# Designing a minibinder against Dps

The surface covered by the binder was mostly helical, mixing exposed hydrophobic side chains with charged and polar ones. It belonged to the DNA starvation/stationary phase protection protein Dps from Chloroflexota. All structures and binding changes described here were computed, not measured.

Target sequence: MAKKNTVLHEEQQAKLIELLNRRLADVIDLQLQSRQAYWNVEGPHFMALRELFDKVAQGVEEYANLIAGRIVQLGGKAEGTVQTVAMRSSLDRYWLSTAEGNGHIDALSTTLTDFGRHAHYASAQASELNDADSAAILTEIGRGIDKWLWLVSTNQQSGS

Starting binder, 63 residues: GEDEDEDEDEDEEERRENIRQVRRQLRMFERILREAPDMFDEDDIAFVRRLIRKLRKYLEEHQ

In silico complex, binder last:
């Protein structure tokens, strides 16, 4: 067997680990933004939104575990501390001043949309690196994010 | 006095806005149950029903 094929496999695996660690940072950031929306939505009139944001945070935490688990299976180290997340996350900053009232819904909808795009793109990248298992995990996450996005964004007000 | 009346007006306006928002939320979640997209499983539907019950209880208590 050619030694060059072994080197390419190791390089592809390193690229996969880096890709997954970037999405891990994104998804941890998303979990924190969901939790921040949960903490800051006010009053009994927002009780359903509070429960929804909590549900999103819990679901996203499970996605973080799926990504981290795959990184470890690939021989990498999952990197998910707050300093690393702050450095790596590609998600926009959650501005509390713009998130008053319906603004929490809009902020989380934007973040879910952005992460969904990142998950879809990362699934395609994993497929290009011949890692069907990582691609399947990222597709499952993307579908779950679409579900959360629909639930959250349905609460945005528009005409009839 | 005047300060109490102003506070009561602000509280009543907030209560009316809360009711309007809860009614919108209720309509949206009821729409989800009616249309139940393929991506929602039994646990998701049960969750939405629980939210609807809480929203209806809020309206019953505050209207």
């Amino acid at each position: 067997m050619a030694k060059k094929n072994t080197v390419l496999h190791e390089e592809q695996q390193a690229k996969l680990i880096e890709l997954l660690n970037r999405r891990l940072a994104d998804v941890i950031d998303l979990q924190l933004q969901s939790r921040q929306a949960y903490w800051n939505v006010e009053g009994p009139h927002f009780m359903a939104l509070r429960e929804l944001f909590d549900k999103v945070a819990q679901g996203v935490e499970e996605y973080a575990n799926l990504i981290a688990g795959r990184i470890v299976q690939l021989g990498g180290k999952a990197e998910g501390t707050v300093q690393t997340v702050a450095m790596r996350s590609s998600l926009d900053r959650y501005w509390l001043s713009t998130a008053e009232g319906n603004g929490h819904i809009d902020a989380l909808s934007t973040t879910l949309t952005d992460f969904g795009r990142h998950a879809h793109y990362a699934s395609a990248q994993a497929s290009e690196l011949n890692d069907a298992d990582s691609a399947a995990i990222l597709t499952e996450i993307g579908r779950g994010i679409d579900k959360w996005l629909w639930l959250v964004s349905t609460n945005q007000q528009s005409g009839s | 006095g005047e300060d109490e009346d102003e506070d009561e007006d602000e509280d009543e306006e907030e209560r009316r806005e809360n009711i309007r928002q809860v009614r919108r939320q209720l309509r949206m979640f009821e729409r989800i149950l009616r249309e139940a997209p393929d991506m929602f499983d039994e646990d998701d539907i049960a969750f939405v029903r629980r939210l609807i019950r809480k929203l209806r209880k809020y309206l019953e208590e505050h209207q």

In the starting model, the binder's first helix reached the target's His45, Leu151, Thr154 and Asn155. The following loop lay against the target's Lys147 and Trp150, and the second helix ran past the target's Pro44, Ala48, Glu51 and Lys55. Each mutant was compared with the working design, the best up to that point.

## 1. Positions 18 and 51

With glycine in place of Asn18 and phenylalanine in place of Leu51, predicted engagement of the target waned sharply. No reliable pose emerged. The binder's Asn18 had only grazed the target's His45, while its Leu51 had rested on the target's Ala48 and Glu51. A ring may have crowded that spot, or glycine may have loosened the first helix.

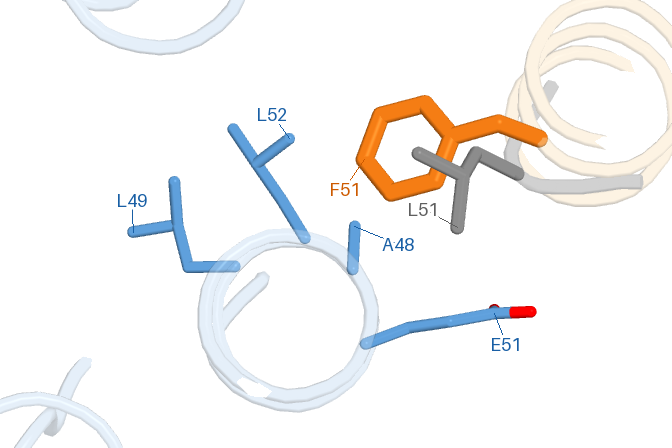
Phenylalanine in place of Leu51 near the target's Ala48, Leu49, Glu51 and Leu52, with the old side chain gray, the new one orange and target residues blue. Dashes in these pictures mark polar contacts in a single prediction; the description keeps to bonds found in a majority of the models.

## 2. Positions 40 and 50

Aspartate in place of Phe40 and alanine in place of Arg50 brought a predicted loss in complex formation. The mutant could not be placed confidently. The binder's Phe40 had nestled against the target's Lys147, Trp150 and Leu151, a largely hydrophobic patch probably ill suited to a carboxylate. Alanine also removed Arg50's salt bridge to the target's Glu51, so either mutation could have mattered.

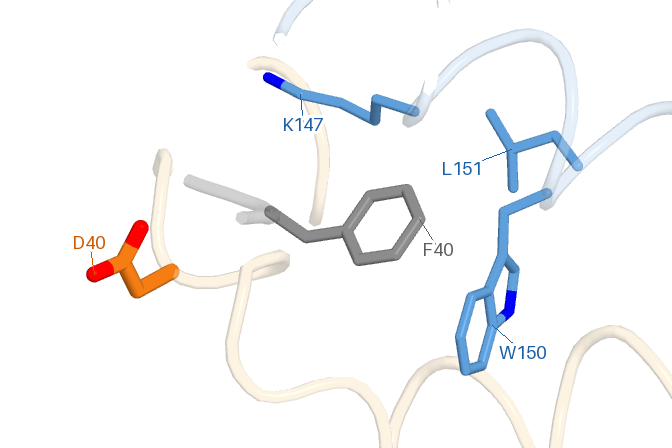
Aspartate in place of Phe40, with the target's Lys147, Trp150 and Leu151.

## 3. Positions 40 and 47

Given aspartate in place of Phe40 and arginine in place of Phe47, the binder's modelled engagement faded severely. Its pose was again uncertain. The binder's Phe47 had covered the target's Glu51, Leu52 and Lys55. The drop exceeded that of mutant 2, which shared Asp40, hinting that arginine here cost more than removing Arg50.

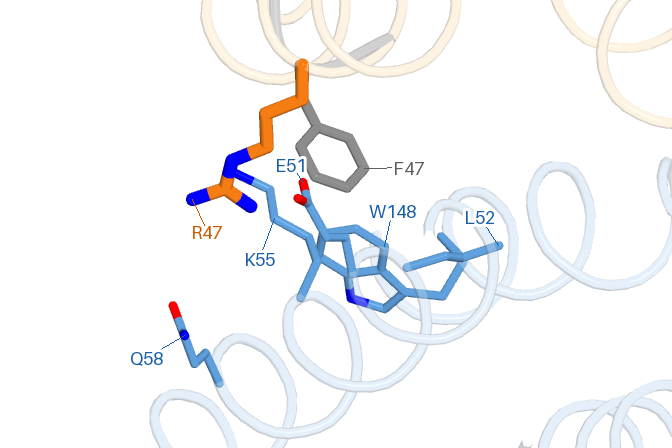
Arginine in place of Phe47, overlaid on the earlier design's pose, near the target's Glu51, Leu52 and Lys55.

## 4. Positions 25 and 28

When histidine in place of Gln25 and alanine in place of Met28 were introduced, predicted binding improved. The binder's Gln25 had made only glancing contacts, whereas His25 packed against the target's Leu49 and Asn155 and hydrogen-bonded to the latter. Ala28 kept methionine's contact with the target's Thr154, which gained a hydrogen bond from the binder's Arg31. The smaller side chain may have let the helix settle closer. Both mutations entered the working design.

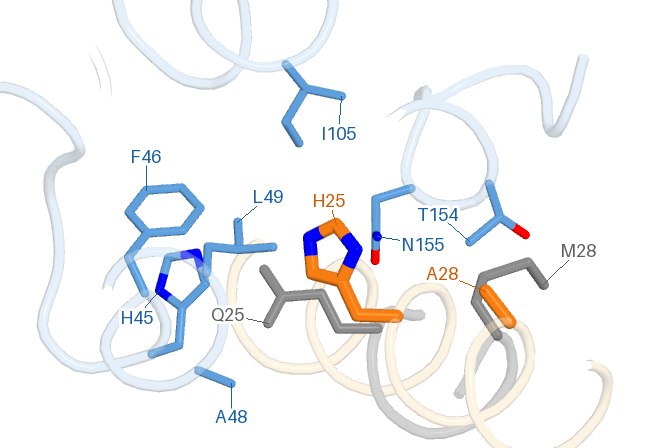
Histidine in place of Gln25 and alanine in place of Met28, near the target's His45, Leu49, Thr154 and Asn155.

## 5. Positions 24 and 25

For histidine in place of Arg24 and glutamine in place of His25, the prediction was essentially no change in binding. Where arginine had brushed the target's Gln157, the binder's His24 packed against it and hydrogen-bonded to the neighbouring Gln156 backbone. Gln25 kept the bond to the target's Asn155 but traded packing on Leu49 and Asn155 for His45. Gains and losses may have cancelled, and neither mutation was kept.

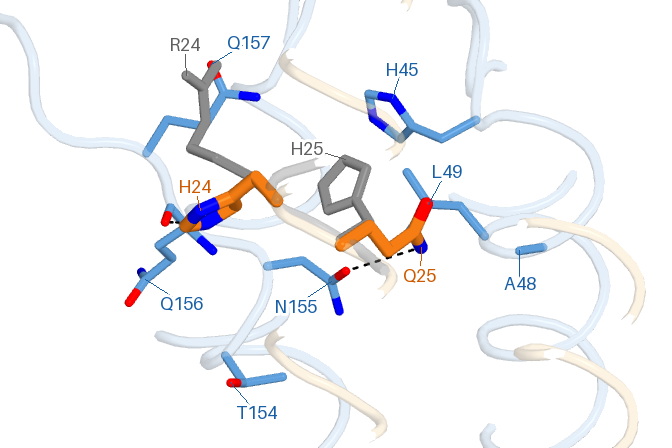
Histidine in place of Arg24 and glutamine in place of His25, near the target's His45, Asn155, Gln156 and Gln157.

## 6. Positions 29 and 40

With serine in place of Phe29 and tyrosine in place of Phe40, computed engagement weakened drastically. No dependable pose was found. Serine was probably too small to replace the binder's Phe29 against the target's Asn155. Tyrosine kept a ring but added a hydroxyl, possibly awkward to bury beside the target's Trp150 and Leu151.

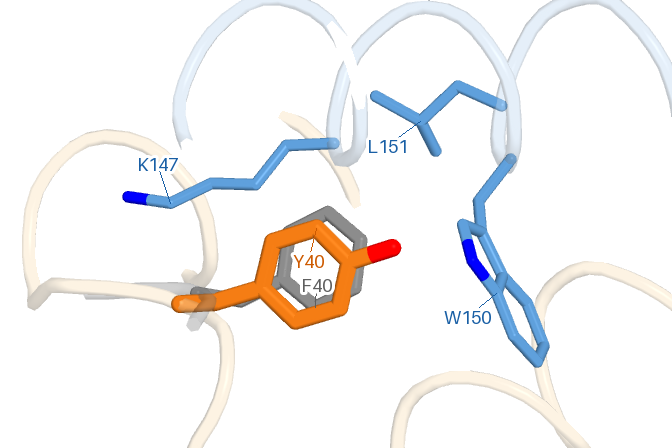
Tyrosine in place of Phe40, with the target's Lys147, Trp150 and Leu151.

## 7. Positions 47 and 54

Arginine in place of Phe47 and glutamine in place of Lys54 meant a large predicted loss in complex formation. The binder's placement was unresolved, as in the previous mutant carrying Arg47. That arginine would have put positive charge near the target's Lys55, while glutamine gave up Lys54's salt bridge to the target's Glu51.

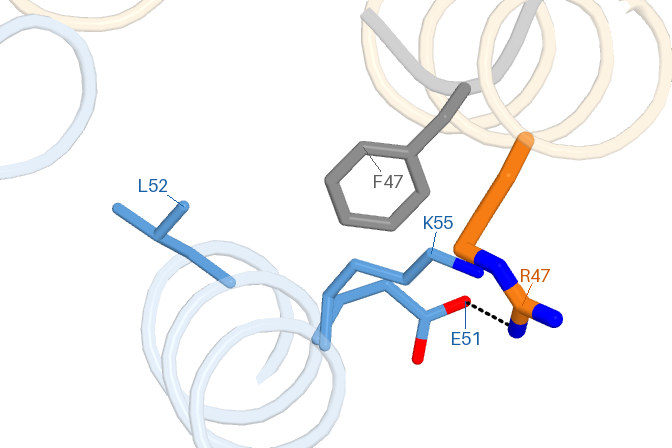
Arginine in place of Phe47, with the target's Glu51, Leu52 and Lys55.

## 8. Positions 18 and 47

The mutant with arginine in place of Asn18 and leucine in place of Phe47 was expected to engage the target less well. The binder's Arg18 lay against the target's His45, as asparagine had. Leu47 still touched the target's Glu51 and Lys55 but no longer Leu52. The binder's Lys54 stopped packing on the target's Glu51, and its Arg50 approached the like-charged target Lys55. Which mutation was responsible remained unclear.

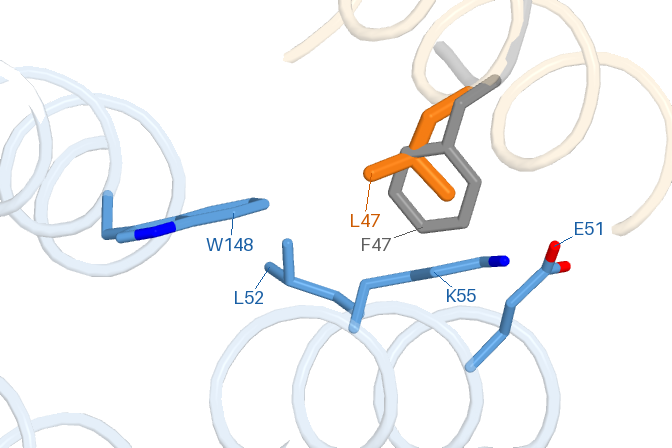
Leucine in place of Phe47, with the target's Glu51, Leu52, Lys55 and Trp148.

## 9. Positions 24 and 37

Once phenylalanine in place of Arg24 and glycine in place of Pro37 were introduced, modelled binding improved. The binder's Phe24 spread across the target's Asn155, Gln156 and Gln157, which suggested that a flat ring suited these amide-bearing residues. Gly37 gave up proline's contact with the target's Trp150, but the binder's Glu35 now packed there. The binder's Arg31 lost its bond to the target's Thr154. Both mutations were carried forward.

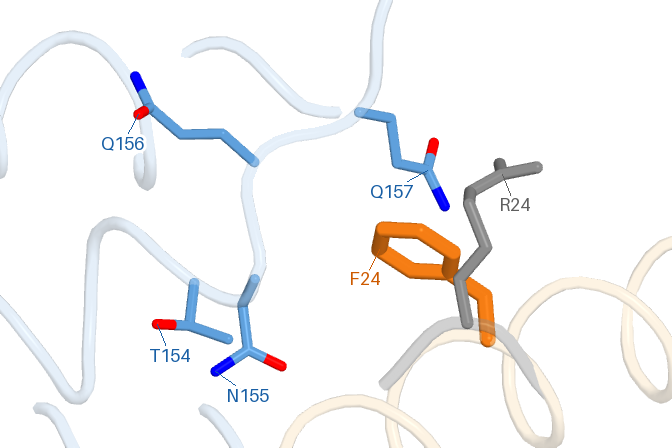
Phenylalanine in place of Arg24, with the target's Thr154, Asn155, Gln156 and Gln157.

## 10. Positions 21 and 29

The verdict on asparagine in place of Gln21 and tyrosine in place of Phe29 was weaker predicted binding. The shorter Asn21 lost the binder's hydrogen bond to the target's Gln157. Tyr29 hydrogen-bonded to the target's Asn155, but its packing moved from Leu52 and Asn155 to Leu151. The binder's Val22 and Ala28 also lost contacts, with the target's His45 and Asn155 respectively, so the helix may have shifted.

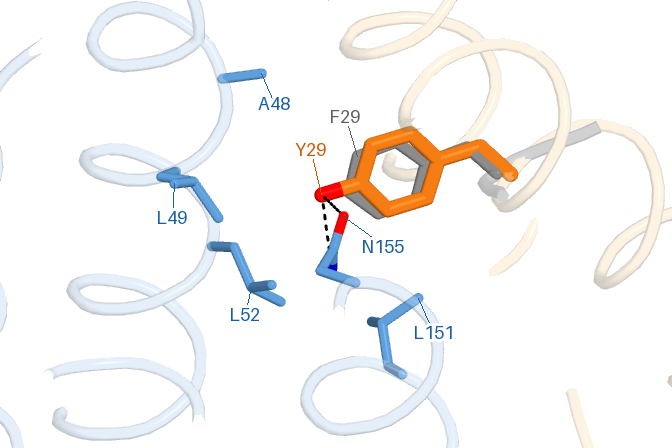
Tyrosine in place of Phe29, near the target's Leu49, Leu52, Leu151 and Asn155.

## 11. Positions 24 and 29

With lysine in place of Phe24 and histidine in place of Phe29, predicted engagement fell steeply. The binder's Lys24 hydrogen-bonded to the target's Ser158 without replacing the ring's packing, and His29 scarcely reached the target's Asn155. The binder's His25 switched its hydrogen bonding to the target's His45 and the Asn155 backbone, while its Ala28 and Leu51 lost contacts. New polar bonds apparently could not repay the lost packing.

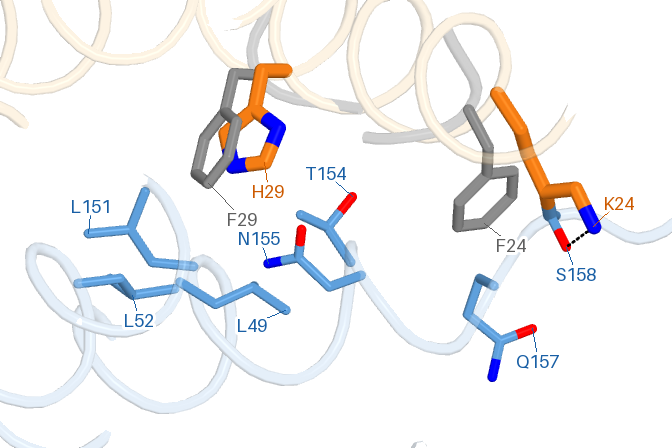
Lysine in place of Phe24 and histidine in place of Phe29, near the target's Leu52, Asn155, Gln157 and Ser158.

## 12. Positions 24 and 58

Aspartate in place of Phe24 and tryptophan in place of Tyr58 produced a computed loss in complex formation. The binder's Trp58 kept tyrosine's contact with the target's Pro44 and added a hydrogen bond to its backbone. Asp24, however, held no lasting contact, and the binder's Ala28 left the target's Asn155. Removing the phenylalanine ring seemed the likelier cause.

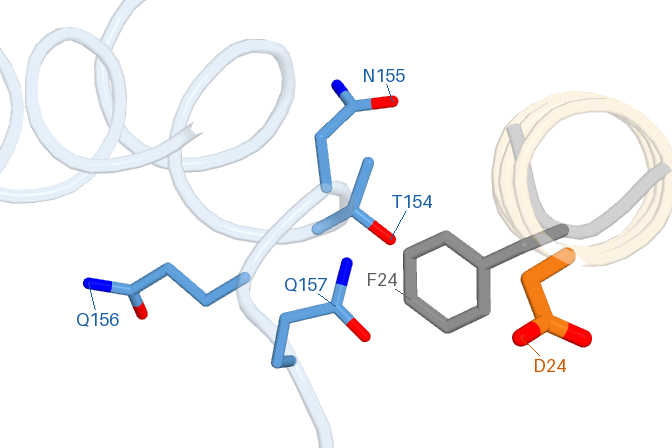
Aspartate in place of Phe24, with the target's Thr154, Asn155, Gln156 and Gln157.

## 13. Positions 24 and 47

Given arginine in place of Phe24 and serine in place of Phe47, expected engagement faded markedly. No trustworthy pose remained. Earlier designs had docked with Arg24, so suspicion fell on the binder's Ser47, probably too small and polar to cover the aliphatic parts of the target's Glu51 and Lys55.

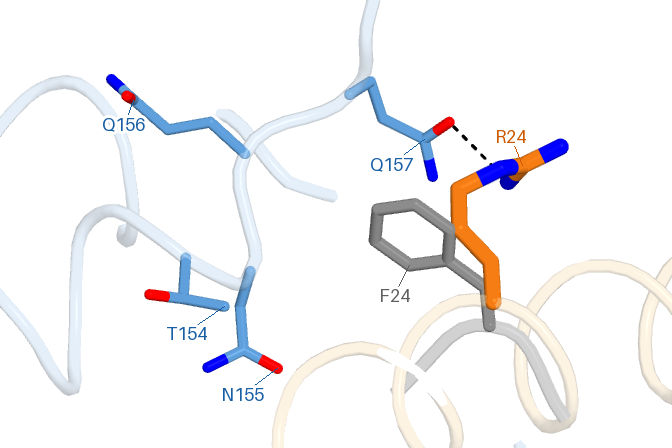
Arginine in place of Phe24, with the target's Thr154, Asn155, Gln156 and Gln157.

## 14. Positions 32 and 47

When asparagine in place of Ile32 and leucine in place of Phe47 were introduced, predicted binding improved. The binder's Asn32 preserved isoleucine's packing on the target's Trp150, Leu151 and Thr154, and added a hydrogen bond to the threonine. Leu47 brought the same contact changes as in mutant 8, which had fared worse, so asparagine was the more plausible source of the gain. Both mutations joined the working design.

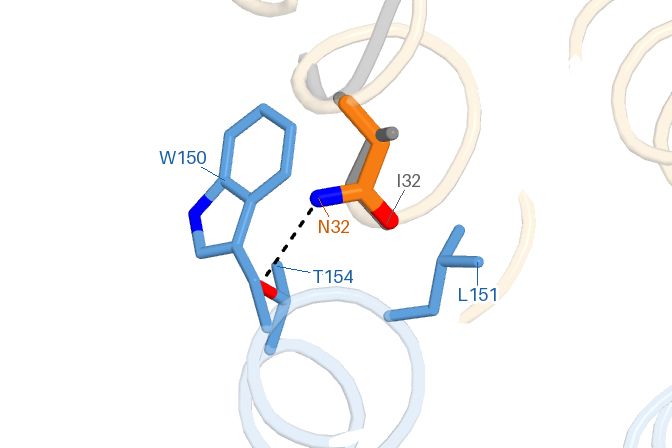
Asparagine in place of Ile32, with the target's Trp150, Leu151 and Thr154.

## 15. Positions 24 and 32

For leucine in place of Phe24 and isoleucine in place of Asn32, the forecast was much weaker binding. The binder's Leu24 only skimmed the target's Gln157, suggesting that hydrophobicity could not substitute for a flat ring. Ile32 kept its packing but could not hydrogen-bond to the target's Thr154, and the binder's Ala28 slipped off the target's Asn155.

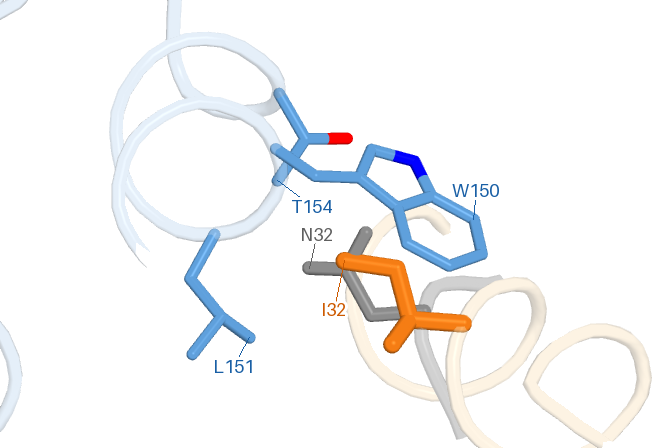
Isoleucine in place of Asn32, with the target's Trp150, Leu151 and Thr154.

## 16. Positions 36 and 51

With glutamate in place of Ala36 and glutamate in place of Leu51, modelled engagement waned greatly. Both kept their predecessors' packing partners: the target's Trp150 for position 36, and its Ala48 and Glu51 for position 51. The binder's new Glu51, however, sat close to the target's own Glu51, making charge repulsion a likely explanation.

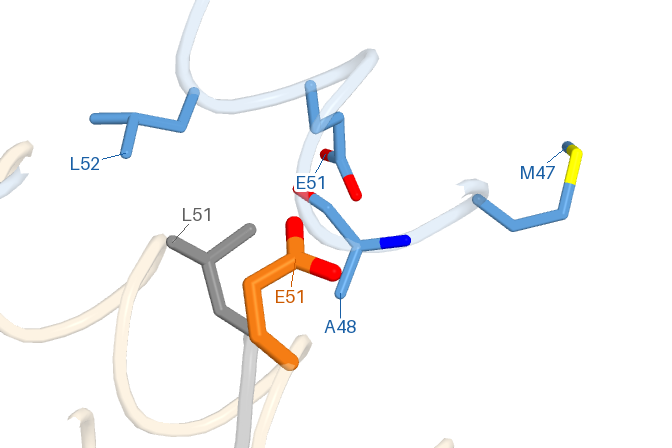
Glutamate in place of Leu51, with the target's Met47, Ala48, Glu51 and Leu52.

## The final design

Mutant 14 was the best overall, with a confidently modelled interface and far stronger predicted binding than the start. It carried the new residues Phe24, His25, Ala28, Asn32, Gly37 and Leu47.

Final sequence: GEDEDEDEDEDEEERRENIRQVRFHLRAFERNLREAGDMFDEDDIALVRRLIRKLRKYLEEHQ

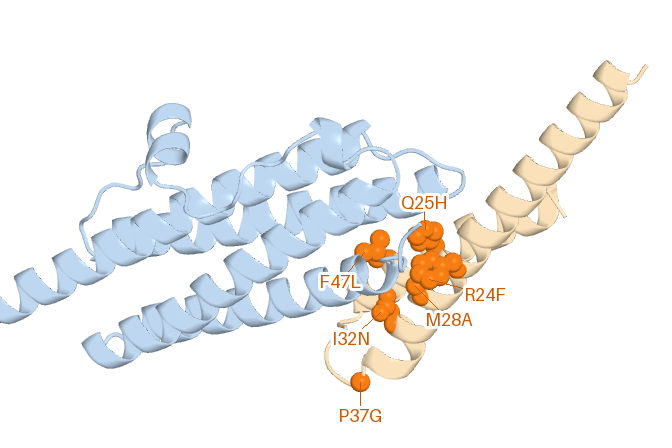
The final complex, with the target pale blue, the binder pale orange and side chains differing from the start as orange spheres.

## What the predictions favored

Because mutations came in pairs, each preference remained an inference. On the binder's first helix, the predictions favored a flat ring at 24 over the target's Asn155 to Gln157, a hydrogen-bonding residue at 25 and a small one at 28. They also favored phenylalanine at 29 near the target's Leu52, and asparagine at 32 bonding to the target's Thr154.

Elsewhere, they favored the binder's Phe40 against the target's Lys147, Trp150 and Leu151, leucine or phenylalanine at 47, and leucine at 51. The binder's Arg50 and Lys54 supplied positive charge for the target's Glu51, and its Asp44 paired with the target's Lys147.

The choices to avoid were polar or charged replacements at binder positions 29, 40 and 47, a bulky or acidic residue at 51, and loss of the ring at 24. Added hydrogen bonds accompanied predicted gains when the surrounding packing largely survived, but did not make up for stripping it away.